# A nanobody interface with a MIP18 family-like domain

The target is a bacterial MIP18 family-like domain-containing protein.

Target sequence: MLSESEVYDALRGVEDPEAGMSIVDLGLVYGVDVTPTRIHVRMTMTSPACPVAPYIVEESVAAIRTAAPGVPDVDVELVWDPPWTPERMSAAARERFGWGGESV

Starting nanobody, numbered sequentially along the chain: AVQLQASGGGFVQPGGSLRLSCAASGFTSSILTTGWFRQAPGKEREFVSAIYVPSGSSYYADSVKGRFTISRDNSKNTVYLQMNSLRAEDTATYYCAAKSSVSTSTTSQETYKYWGQGTQVTVSS

A model of the two together, with the target as the first chain:
């Protein structure tokens, strides 16, 4: 059975094609719930109008299926609350986008 | 919010056909899966069919495979269930449902957030 951290590792392989970086580094993954029979991922997009959302969701299901082929129920859900903000990005992602202005 | 409107039910003879429609309105860009469920009197609601919006992949309960076809009209935010070769055991109230997720299991009605009103299908000899 995969751990939550192993699910996050599988999801790091999924990129937002417009940003060119991992959905995990973008802070799009809000939560992961793992049981022996089910993996449930809650994720969001940078905006509600994101045209690549269906692609990212399908790629996320595929990545988890590859990492956990024995789990019958893999469910990747789009959620919109709370809304995504740039503060959810990892430090590495912020550096790549050239985000300054971290509070001192 | 998403609203779903199911329609197209009616009375039909065994071997006949009906086409159900599920029209979506509201925040429809959040819909990733639309499915059909049915409930006969005295029975639990059961999965009939589902379609994933991203790929267009379709899934069917074994009892309807080869007879029912689910499809989507991208221009109208409408999902259809074409029901052919209808049998008495297909008699039920049919519900359309939608969710903002893609899953490998489409049969769990608990994951569907939005539900339409039922439309009655009666197959009578």
């Amino acid at each position: 059975m995969l751990s939550e951290s192993e699910v996050y590792d599988a999801l790091r392989g999924v990129e937002d094609p417009e940003a060119g970086m991992s959905i995990v580094d973008l802070g799009l993954v809000y939560g992961v719930d793992v049981t022996p029979t089910r993996i449930h991922v809650r994720m969001t997009m940078t905006s509600p109008a994101c045209p690549v959302a269906p692609y990212i969701v399908e790629e996320s299901v595929a990545a988890i299926r590859t990492a956990a082929p024995g789990v019958p129920d893999v469910d990747v859900e789009l959620v919109w609350d709370p809304p995504w903000t740039p503060e959810r990005m990892s430090a590495a992602a912020r550096e790549r986008f050239g985000w300054g202005g971290e509070s001192v | 919010a998403v609203q779903l409107q199911a329609s197209g039910g009616g009375f039909v003879q065994p071997g006949g056909s009906l086409r159900l429609s599920c029209a979506a309105s509201g925040f429809t860009s959040s819909i990733l899966t639309t499915g059909w469920f049915r409930q006969a009197p005295g029975k639990e609601r059961e999965f009939v069919s589902a379609i994933y919006v991203p790929s267009g992949s379709s899934y069917y309960a074994d009892s309807v495979k080869g007879r029912f076809t689910i499809s989507r009209d991208n221009s109208k935010n409408t999902v259809y269930l074409q029901m052919n070769s209808l049998r008495a055991e297909d008699t039920a109230t049919y519900y359309c449902a939608a969710k903002s997720s893609v899953s490998t299991s489409t049969t769990s009605q608990e994951t569907y957030k939005y539900w339409g009103q039922g439309t009655q299908v009666t197959v009578s000899s």

Every structure and every effect on binding described here is predicted by computation rather than measured.

## CDR3 and the target strand

Round 1 tests Phe27Met/Ser101Ile. Binder Phe27, in CDR1, rests against target Pro48 and Trp80, while Ser101, in CDR3, hydrogen-bonds to target Asp75 and lies against Glu77. Predicted affinity decreases sharply, and the starting design remains the current lead. The variant cannot be placed reliably on the target. Losing either the aromatic ring or the hydroxyl could be responsible.

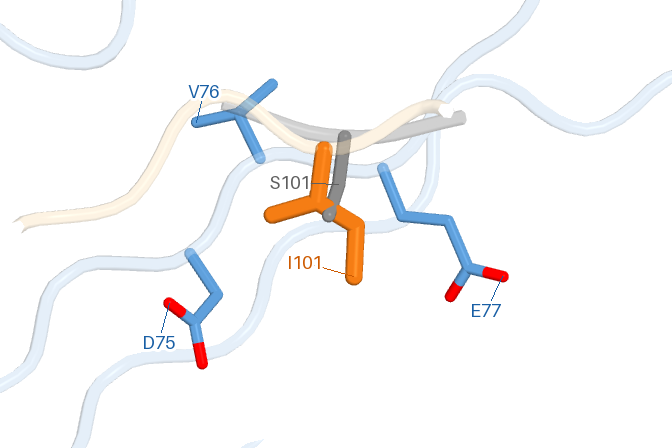
Ser101Ile beside target Asp75, Val76 and Glu77, with the old side chain gray, the new one orange and target residues blue. Only one of the repeated predictions is pictured each time, with dashes for its possible hydrogen bonds; only those that persist from model to model count as bonds in the text.

Round 2 makes Ser100Val/Val102Tyr in CDR3. Binder Ser100 and Val102 form backbone hydrogen bonds with target Leu78 and Val76, respectively, and Val102 also touches Val57 and Val61 on the target helix. The variant ranks far lower and has no dependable bound structure. Tyrosine may be too large for the space between helix and strand, although the two substitutions are not separated.

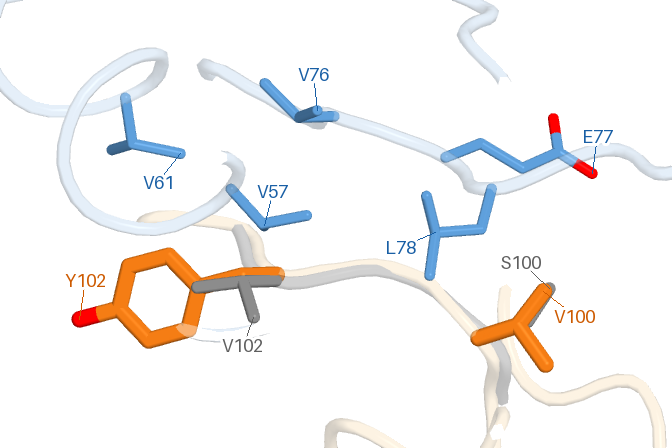
Ser100Val/Val102Tyr with target Val57, Val61, Val76, Glu77 and Leu78.

Round 3 combines Ser55His/Ser100Met/Thr104Trp. Binder Ser55, in CDR2, grazes target Glu58, and Ser100 pairs with target Leu78. Binder Thr104 lies against target Arg65 and hydrogen-bonds to the backbone of Pro72 and Val74. The combination is computed to be strongly unfavorable, and no trustworthy pose emerges. All three substitutions replace a small hydroxyl-bearing residue with a larger one, so crowding and lost hydrogen bonds are both plausible.

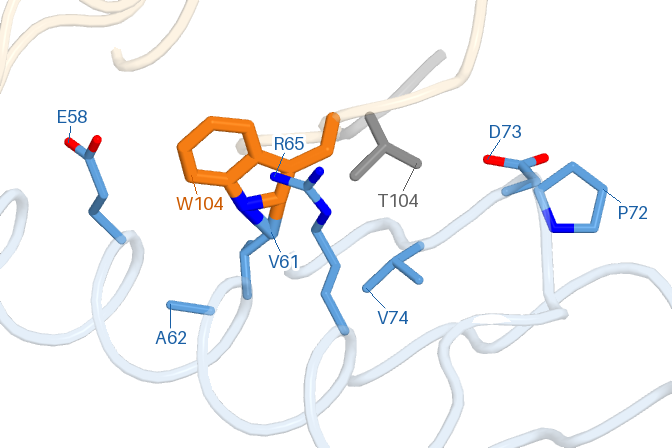
Thr104Trp among target residues including Val61, Arg65, Pro72 and Val74.

In round 4, Ser55Arg/Lys99Gln/Ser101Thr alters the serine near target Glu58, a CDR3 lysine with no persistent partner on the target, and the serine bonded to target Asp75. It comes out far behind in the prediction. Its binding geometry is uncertain, so contacts cannot identify the cause. Placing a positive charge near the glutamate and keeping a hydroxyl at position 101 are not sufficient in this combination.

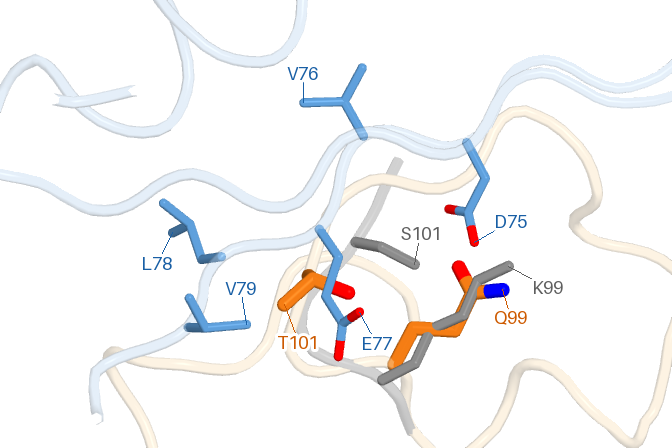
Lys99Gln and Ser101Thr, laid onto the earlier design's pose, beside target Asp75 through Val79.

## CDR1 and the nonpolar surface

Round 5 introduces Ser29His/Leu32Gln in CDR1. Binder Ser29 only brushes target Pro48, whereas Leu32 sits against target Val57 and Leu78. The variant ranks lower, leaving the starting design in the lead. No reliable complex is available to inspect, but a polar amide would probably be a poor replacement for leucine between two aliphatic side chains.

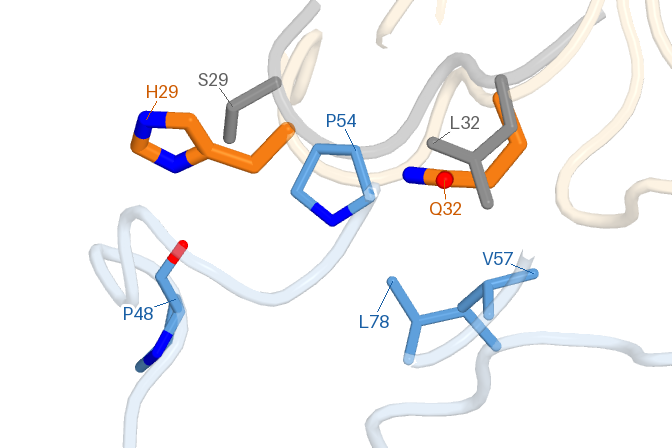
Ser29His/Leu32Gln with target Pro48, Pro54, Val57 and Leu78.

Round 6 pairs Ser29Tyr/Val102Ile, changing the serine at the edge of target Pro48 and the valine against target Val57 and Val61. Predicted affinity increases greatly, and this variant becomes the current lead. Binder Tyr29 covers target Pro48 and Ala49, and its neighbor Ser30 gains a hydrogen bond to target Trp80. Binder Ile102 keeps the valine's contacts and also reaches target Glu58. Aromatic rings pack well on proline, which offers one explanation, but this round alone cannot divide the credit.

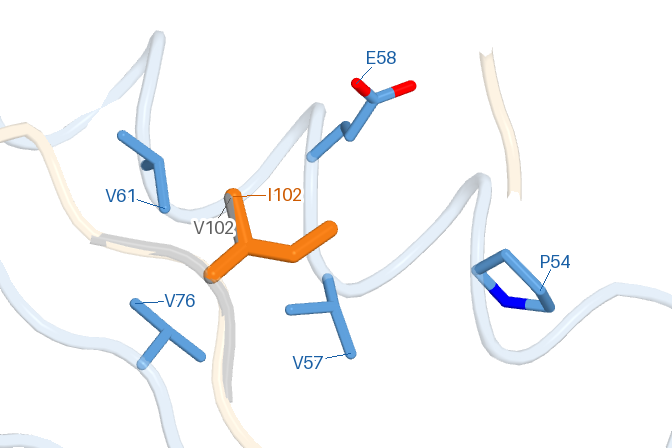
Val102Ile with target Pro54, Val57, Glu58, Val61 and Val76.

Round 7 makes the single substitution Phe27Tyr, adding a hydroxyl to the ring that meets target Pro48 and Trp80. The modelled interface deteriorates. Binder Tyr27 holds no lasting contact with the target. The likely reason is that this nonpolar site offers the hydroxyl no suitable partner, so the ring cannot settle where phenylalanine does.

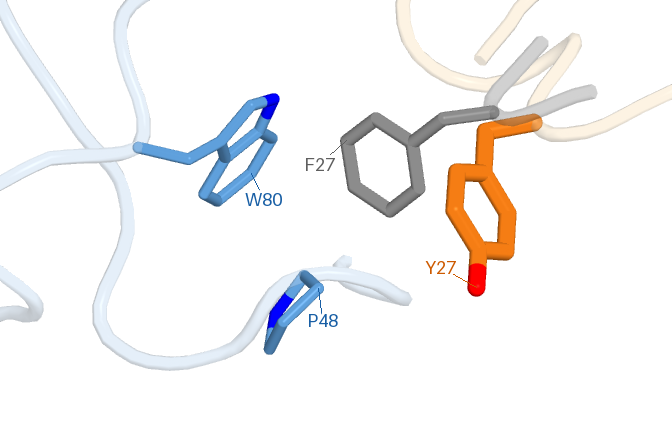
Phe27Tyr beside target Pro48 and Trp80.

## CDR2 and the target helix

Round 8 tests Pro54Gly in CDR2. In the current lead, binder Pro54 touches the target's own Pro54 and Glu58, both in the helix. The variant ranks far higher and takes over as the current lead. The backbone of binder Gly54 hydrogen-bonds to target Tyr55, while binder Tyr52 gains contact with target Glu58 and binder Val53 with target Pro54. Removing the rigid ring probably lets the whole loop fit more closely against the helix.

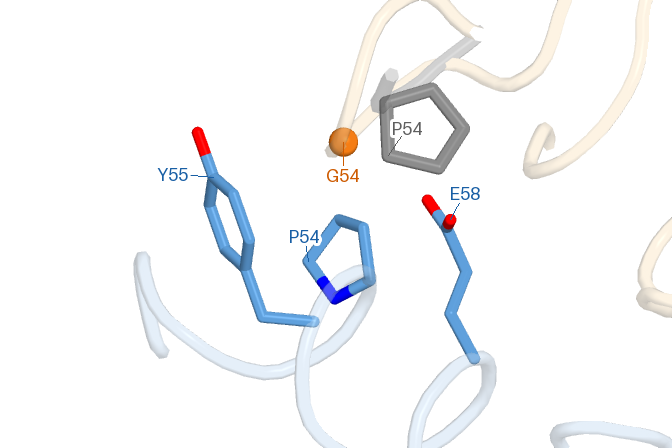
Binder Pro54Gly facing target Pro54, Tyr55 and Glu58.

Round 9 applies Val53Ile/Gly54Ile to the valine on target Pro54 and the glycine bonded to target Tyr55. Predicted affinity decreases steeply. Binder Ile54 now touches target Pro54, but Ile53 has no stable contact and Tyr52 leaves target Glu58. An added hydrogen bond from binder Ser100 to the backbone of target Leu78 does not compensate. The extra bulk seems to displace CDR2.

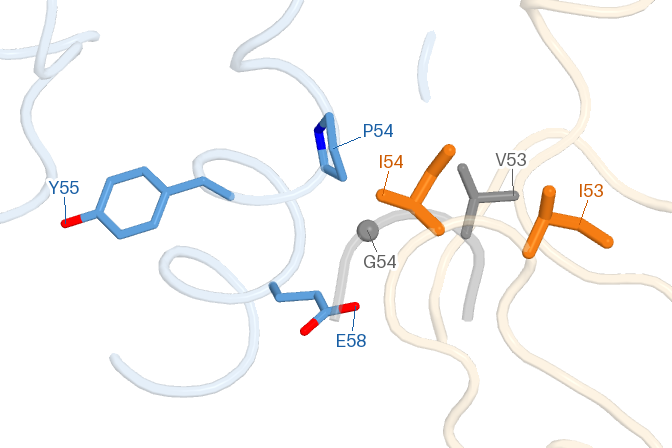
Val53Ile/Gly54Ile with target Pro54, Tyr55 and Glu58.

Round 10 changes only the glycine that bonds to target Tyr55, through Gly54Trp. This is computed to be unfavorable. The indole lies on target Pro54, but binder Val53 loses that contact and Ser55 loses a backbone hydrogen bond to target Glu58. Together with the proline and isoleucine variants, this suggests that glycine's small size or backbone freedom is worth more here than direct side-chain packing.

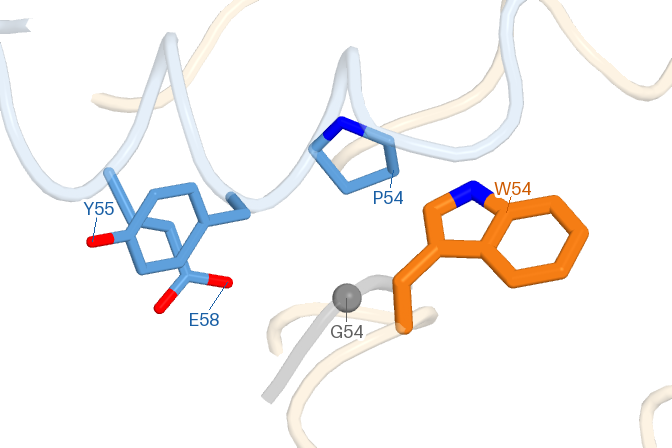
Gly54Trp with target Pro54, Tyr55 and Glu58.

Round 11 brings Ser55Asn/Ser57Arg to CDR2. In the current lead, binder Ser55 hydrogen-bonds to target Glu58 through both backbone and side chain, while Ser57 has no regular partner. The pair comes out behind in the prediction. Binder Asn55 keeps the backbone bond but otherwise just leans on the glutamate, and Arg57 stays unengaged. Binder Tyr52 loses target Glu58, and Gly54 loses target Tyr55. Either substitution may be disturbing how the loop sits.

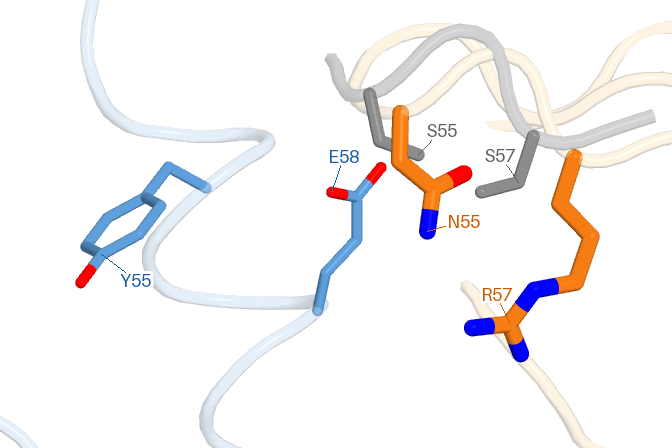
Ser55Asn/Ser57Arg near target Tyr55 and Glu58.

## The center and rim of the interface

Round 12 examines Ser100Val alone, at the CDR3 residue whose backbone pairs with target Leu78. The variant ranks lower than the current lead. Binder Val100 preserves the pairing and touches target Glu77, but the salt bridge between that glutamate and binder Lys113 disappears. A branched, nonpolar group beside the charged pair probably interferes with it.

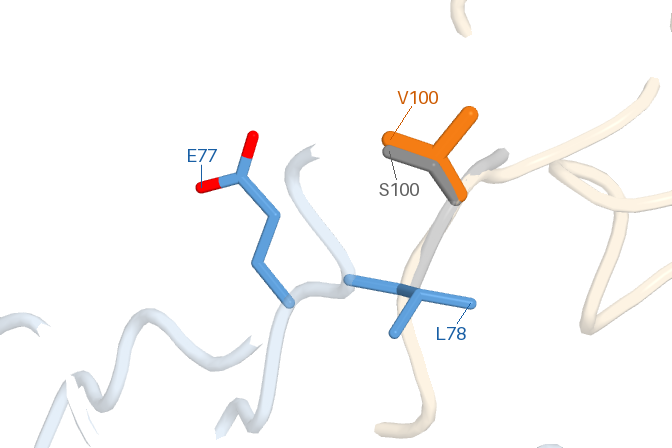
Ser100Val beside target Glu77 and Leu78.

Round 13 makes Ser57Thr at a CDR2 position with no sustained target contact. Predicted affinity is essentially unchanged, and the current lead stays. Binder Thr57 skims target Glu58, while Val53 loses its contact with target Pro54. Position 57 appears peripheral enough to accept an extra methyl group, and the valine contact seems not to be decisive alone.

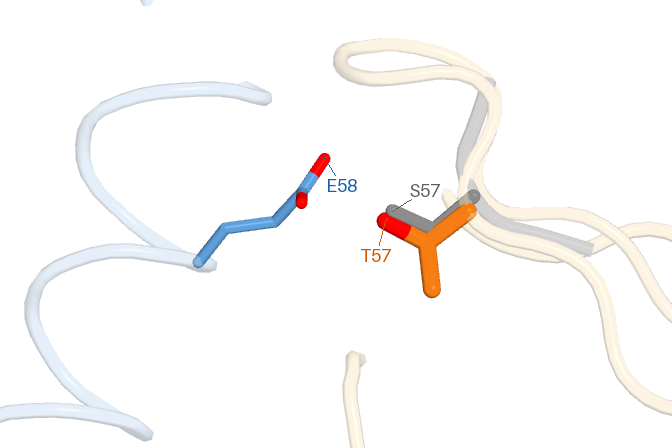
Ser57Thr near target Glu58.

Round 14 tests Tyr29Phe/Ile102Val. The tyrosine covers target Pro48 and Ala49, and the isoleucine meets target Val57, Glu58 and Val61. The variant ranks about level with the current lead and is not carried forward. Both replacements keep those contacts, and binder Gly54 gains a backbone hydrogen bond to target Glu58. The tyrosine hydroxyl and the extra carbon of isoleucine thus seem dispensable, pointing to the ring at position 29 as the likely source of the gain in round 6.

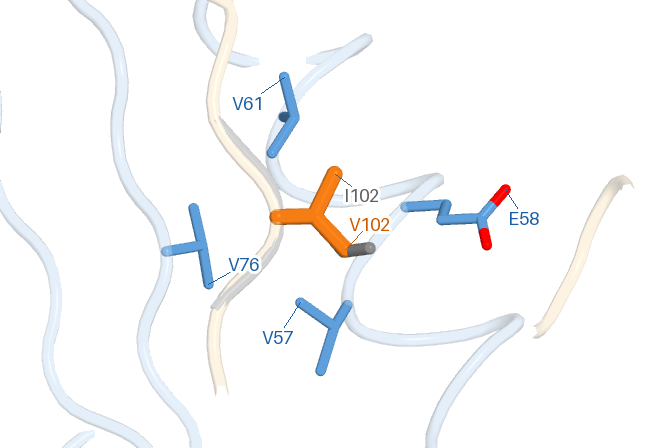
Ile102Val with target Val57, Glu58, Val61 and Val76.

In round 15, Ser55Ala/Ser105Asn changes the serine bonded to target Glu58 and a CDR3 serine in glancing contact with target Asp73. The modelled interface neither improves nor deteriorates appreciably, so the lead is retained. Binder Ala55 keeps the backbone bond, Asn105 remains at the fringe of target Asp73, and Gly54 loses its bond to target Tyr55. Neither that bond nor the hydroxyl at position 55 appears essential.

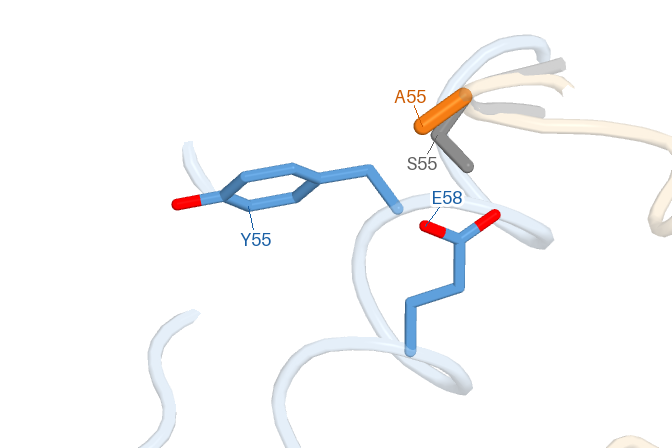
Binder Ser55Ala with target Tyr55 and Glu58.

Round 16 combines Gly54Arg/Thr104Val. The glycine bonds to target Tyr55, and the threonine touches target Arg65 while bonding to the backbone of Pro72 and Val74. A large decrease in predicted affinity follows. Binder Arg54 lies on target Pro54 and Tyr55, and binder Val53 loses its contact. Binder Val104 packs against target Arg65 and Val74 and keeps the backbone pairing, but the side-chain hydrogen bonds are gone. Crowding in CDR2 and the missing hydroxyl may both contribute.

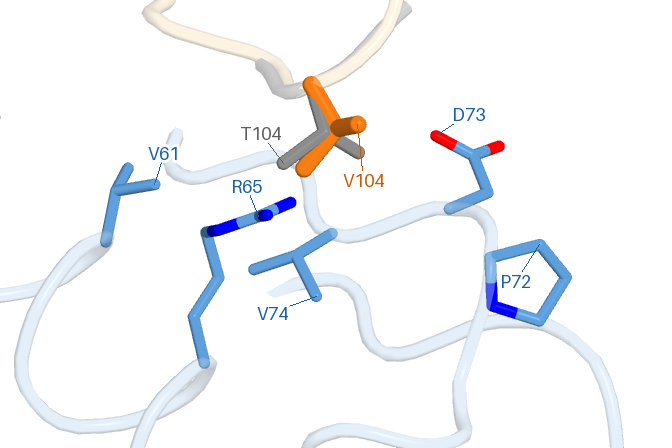
Thr104Val with target Val61, Arg65, Pro72, Asp73 and Val74.

Round 17 introduces Ile102Val/Ser105Arg/Thr107Asp, all in CDR3. The isoleucine sits against the target helix, the serine hardly reaches target Asp73, and the threonine has no consistent contact. The variant comes out ahead in the prediction and becomes the current lead. Binder Val102 keeps the isoleucine's contacts, Arg105 rests against target Asp73, and Asp107 remains free of the target. Binder Gly54 gains a backbone bond to target Glu58. Attraction between the arginine and the target aspartate is a plausible cause, although no salt bridge is modelled and no substitution is isolated.

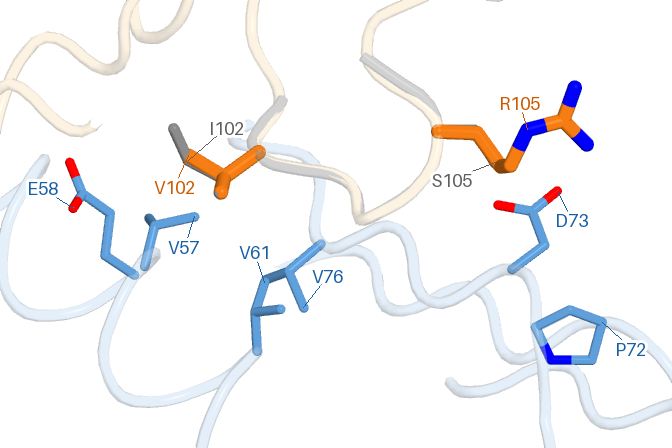
Ile102Val and Ser105Arg with target residues including Val57, Val61, Asp73 and Val76.

Round 18 makes Tyr29Phe/Val102Phe, at the ring on target Pro48 and Ala49 and the valine on target Val57, Glu58 and Val61. The modelled interface deteriorates severely. Binder Phe29 keeps only target Pro48, and Phe102 loses target Val57. Binder Gly54 and Ser55 both lose their backbone bonds to target Glu58, though Tyr52 gains a bond to the backbone of target Pro54. Since Phe29 is tolerated in round 14, the likelier cause is an oversized ring at position 102.

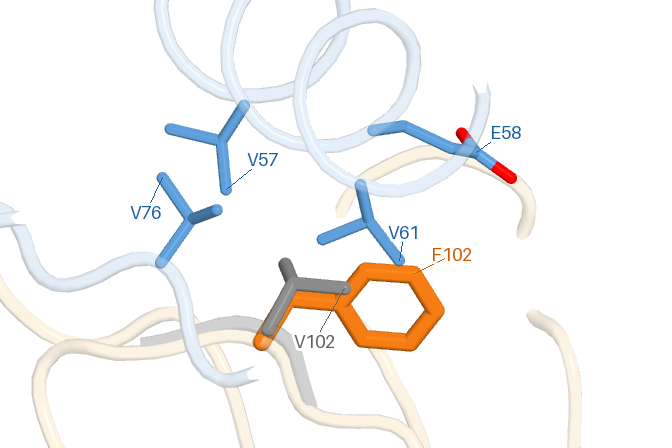
Val102Phe with target Val57, Glu58, Val61 and Val76.

Round 19 tests Tyr29Leu/Ser100Gly, replacing the ring over target Pro48 and Ala49 and the serine paired with target Leu78. The variant ranks far lower, and its position on the target is unresolved. Leucine may cover the proline less well than a flat ring does, and glycine may loosen the paired stretch of CDR3.

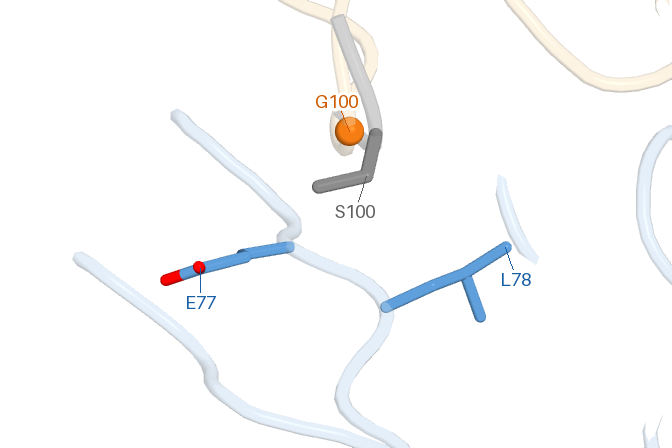
Ser100Gly beside target Glu77 and Leu78.

## The interface as a whole

The best design of the series is the lead from round 17, which ranks far higher than the start and has a confidently predicted interface. It carries Ser29Tyr/Pro54Gly/Ser105Arg/Thr107Asp, with position 102 back at valine.

Final sequence: AVQLQASGGGFVQPGGSLRLSCAASGFTYSILTTGWFRQAPGKEREFVSAIYVGSGSSYYADSVKGRFTISRDNSKNTVYLQMNSLRAEDTATYYCAAKSSVSTRTDSQETYKYWGQGTQVTVSS

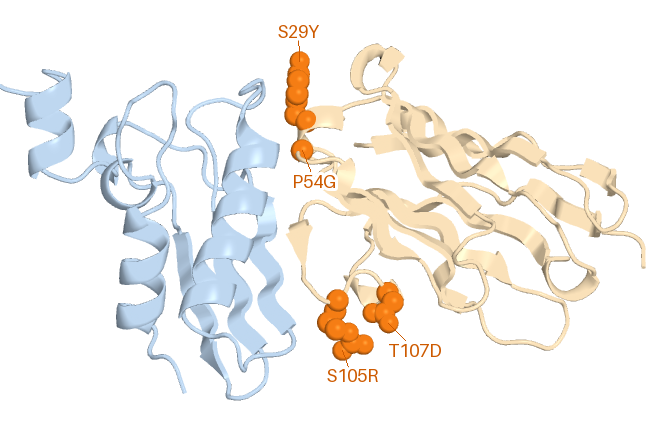
The whole final complex, with the target pale blue, the binder pale orange and side chains that differ from the start as orange spheres.

The predictions favor a CDR3 that pairs its backbone with target Val74, Val76 and Leu78 and carries compact side chains. Serine suits binder position 100, leaving Lys113 free to meet target Glu77. Binder Ser101 and Thr104 supply hydrogen-bonding hydroxyls, though neither is tested alone. Valine or isoleucine fits position 102 against the helix, and Arg105 beside target Asp73 belongs to a favorable combination.

In CDR1, the predictions favor nonpolar coverage: phenylalanine at 27 and an aromatic ring at 29 around target Pro48, with leucine at 32 against target Val57 and Leu78. In CDR2 they favor glycine at 54 and a small residue at 55, which let the backbone bond to target Glu58.

The changes to avoid, by the same predictions, are an aromatic ring at binder position 102, proline or a bulky residue at 54, valine at 100 and a ring hydroxyl at 27. A polar residue at 32 and loss of the hydroxyl at 104 are also suspect, although they appear only alongside other substitutions.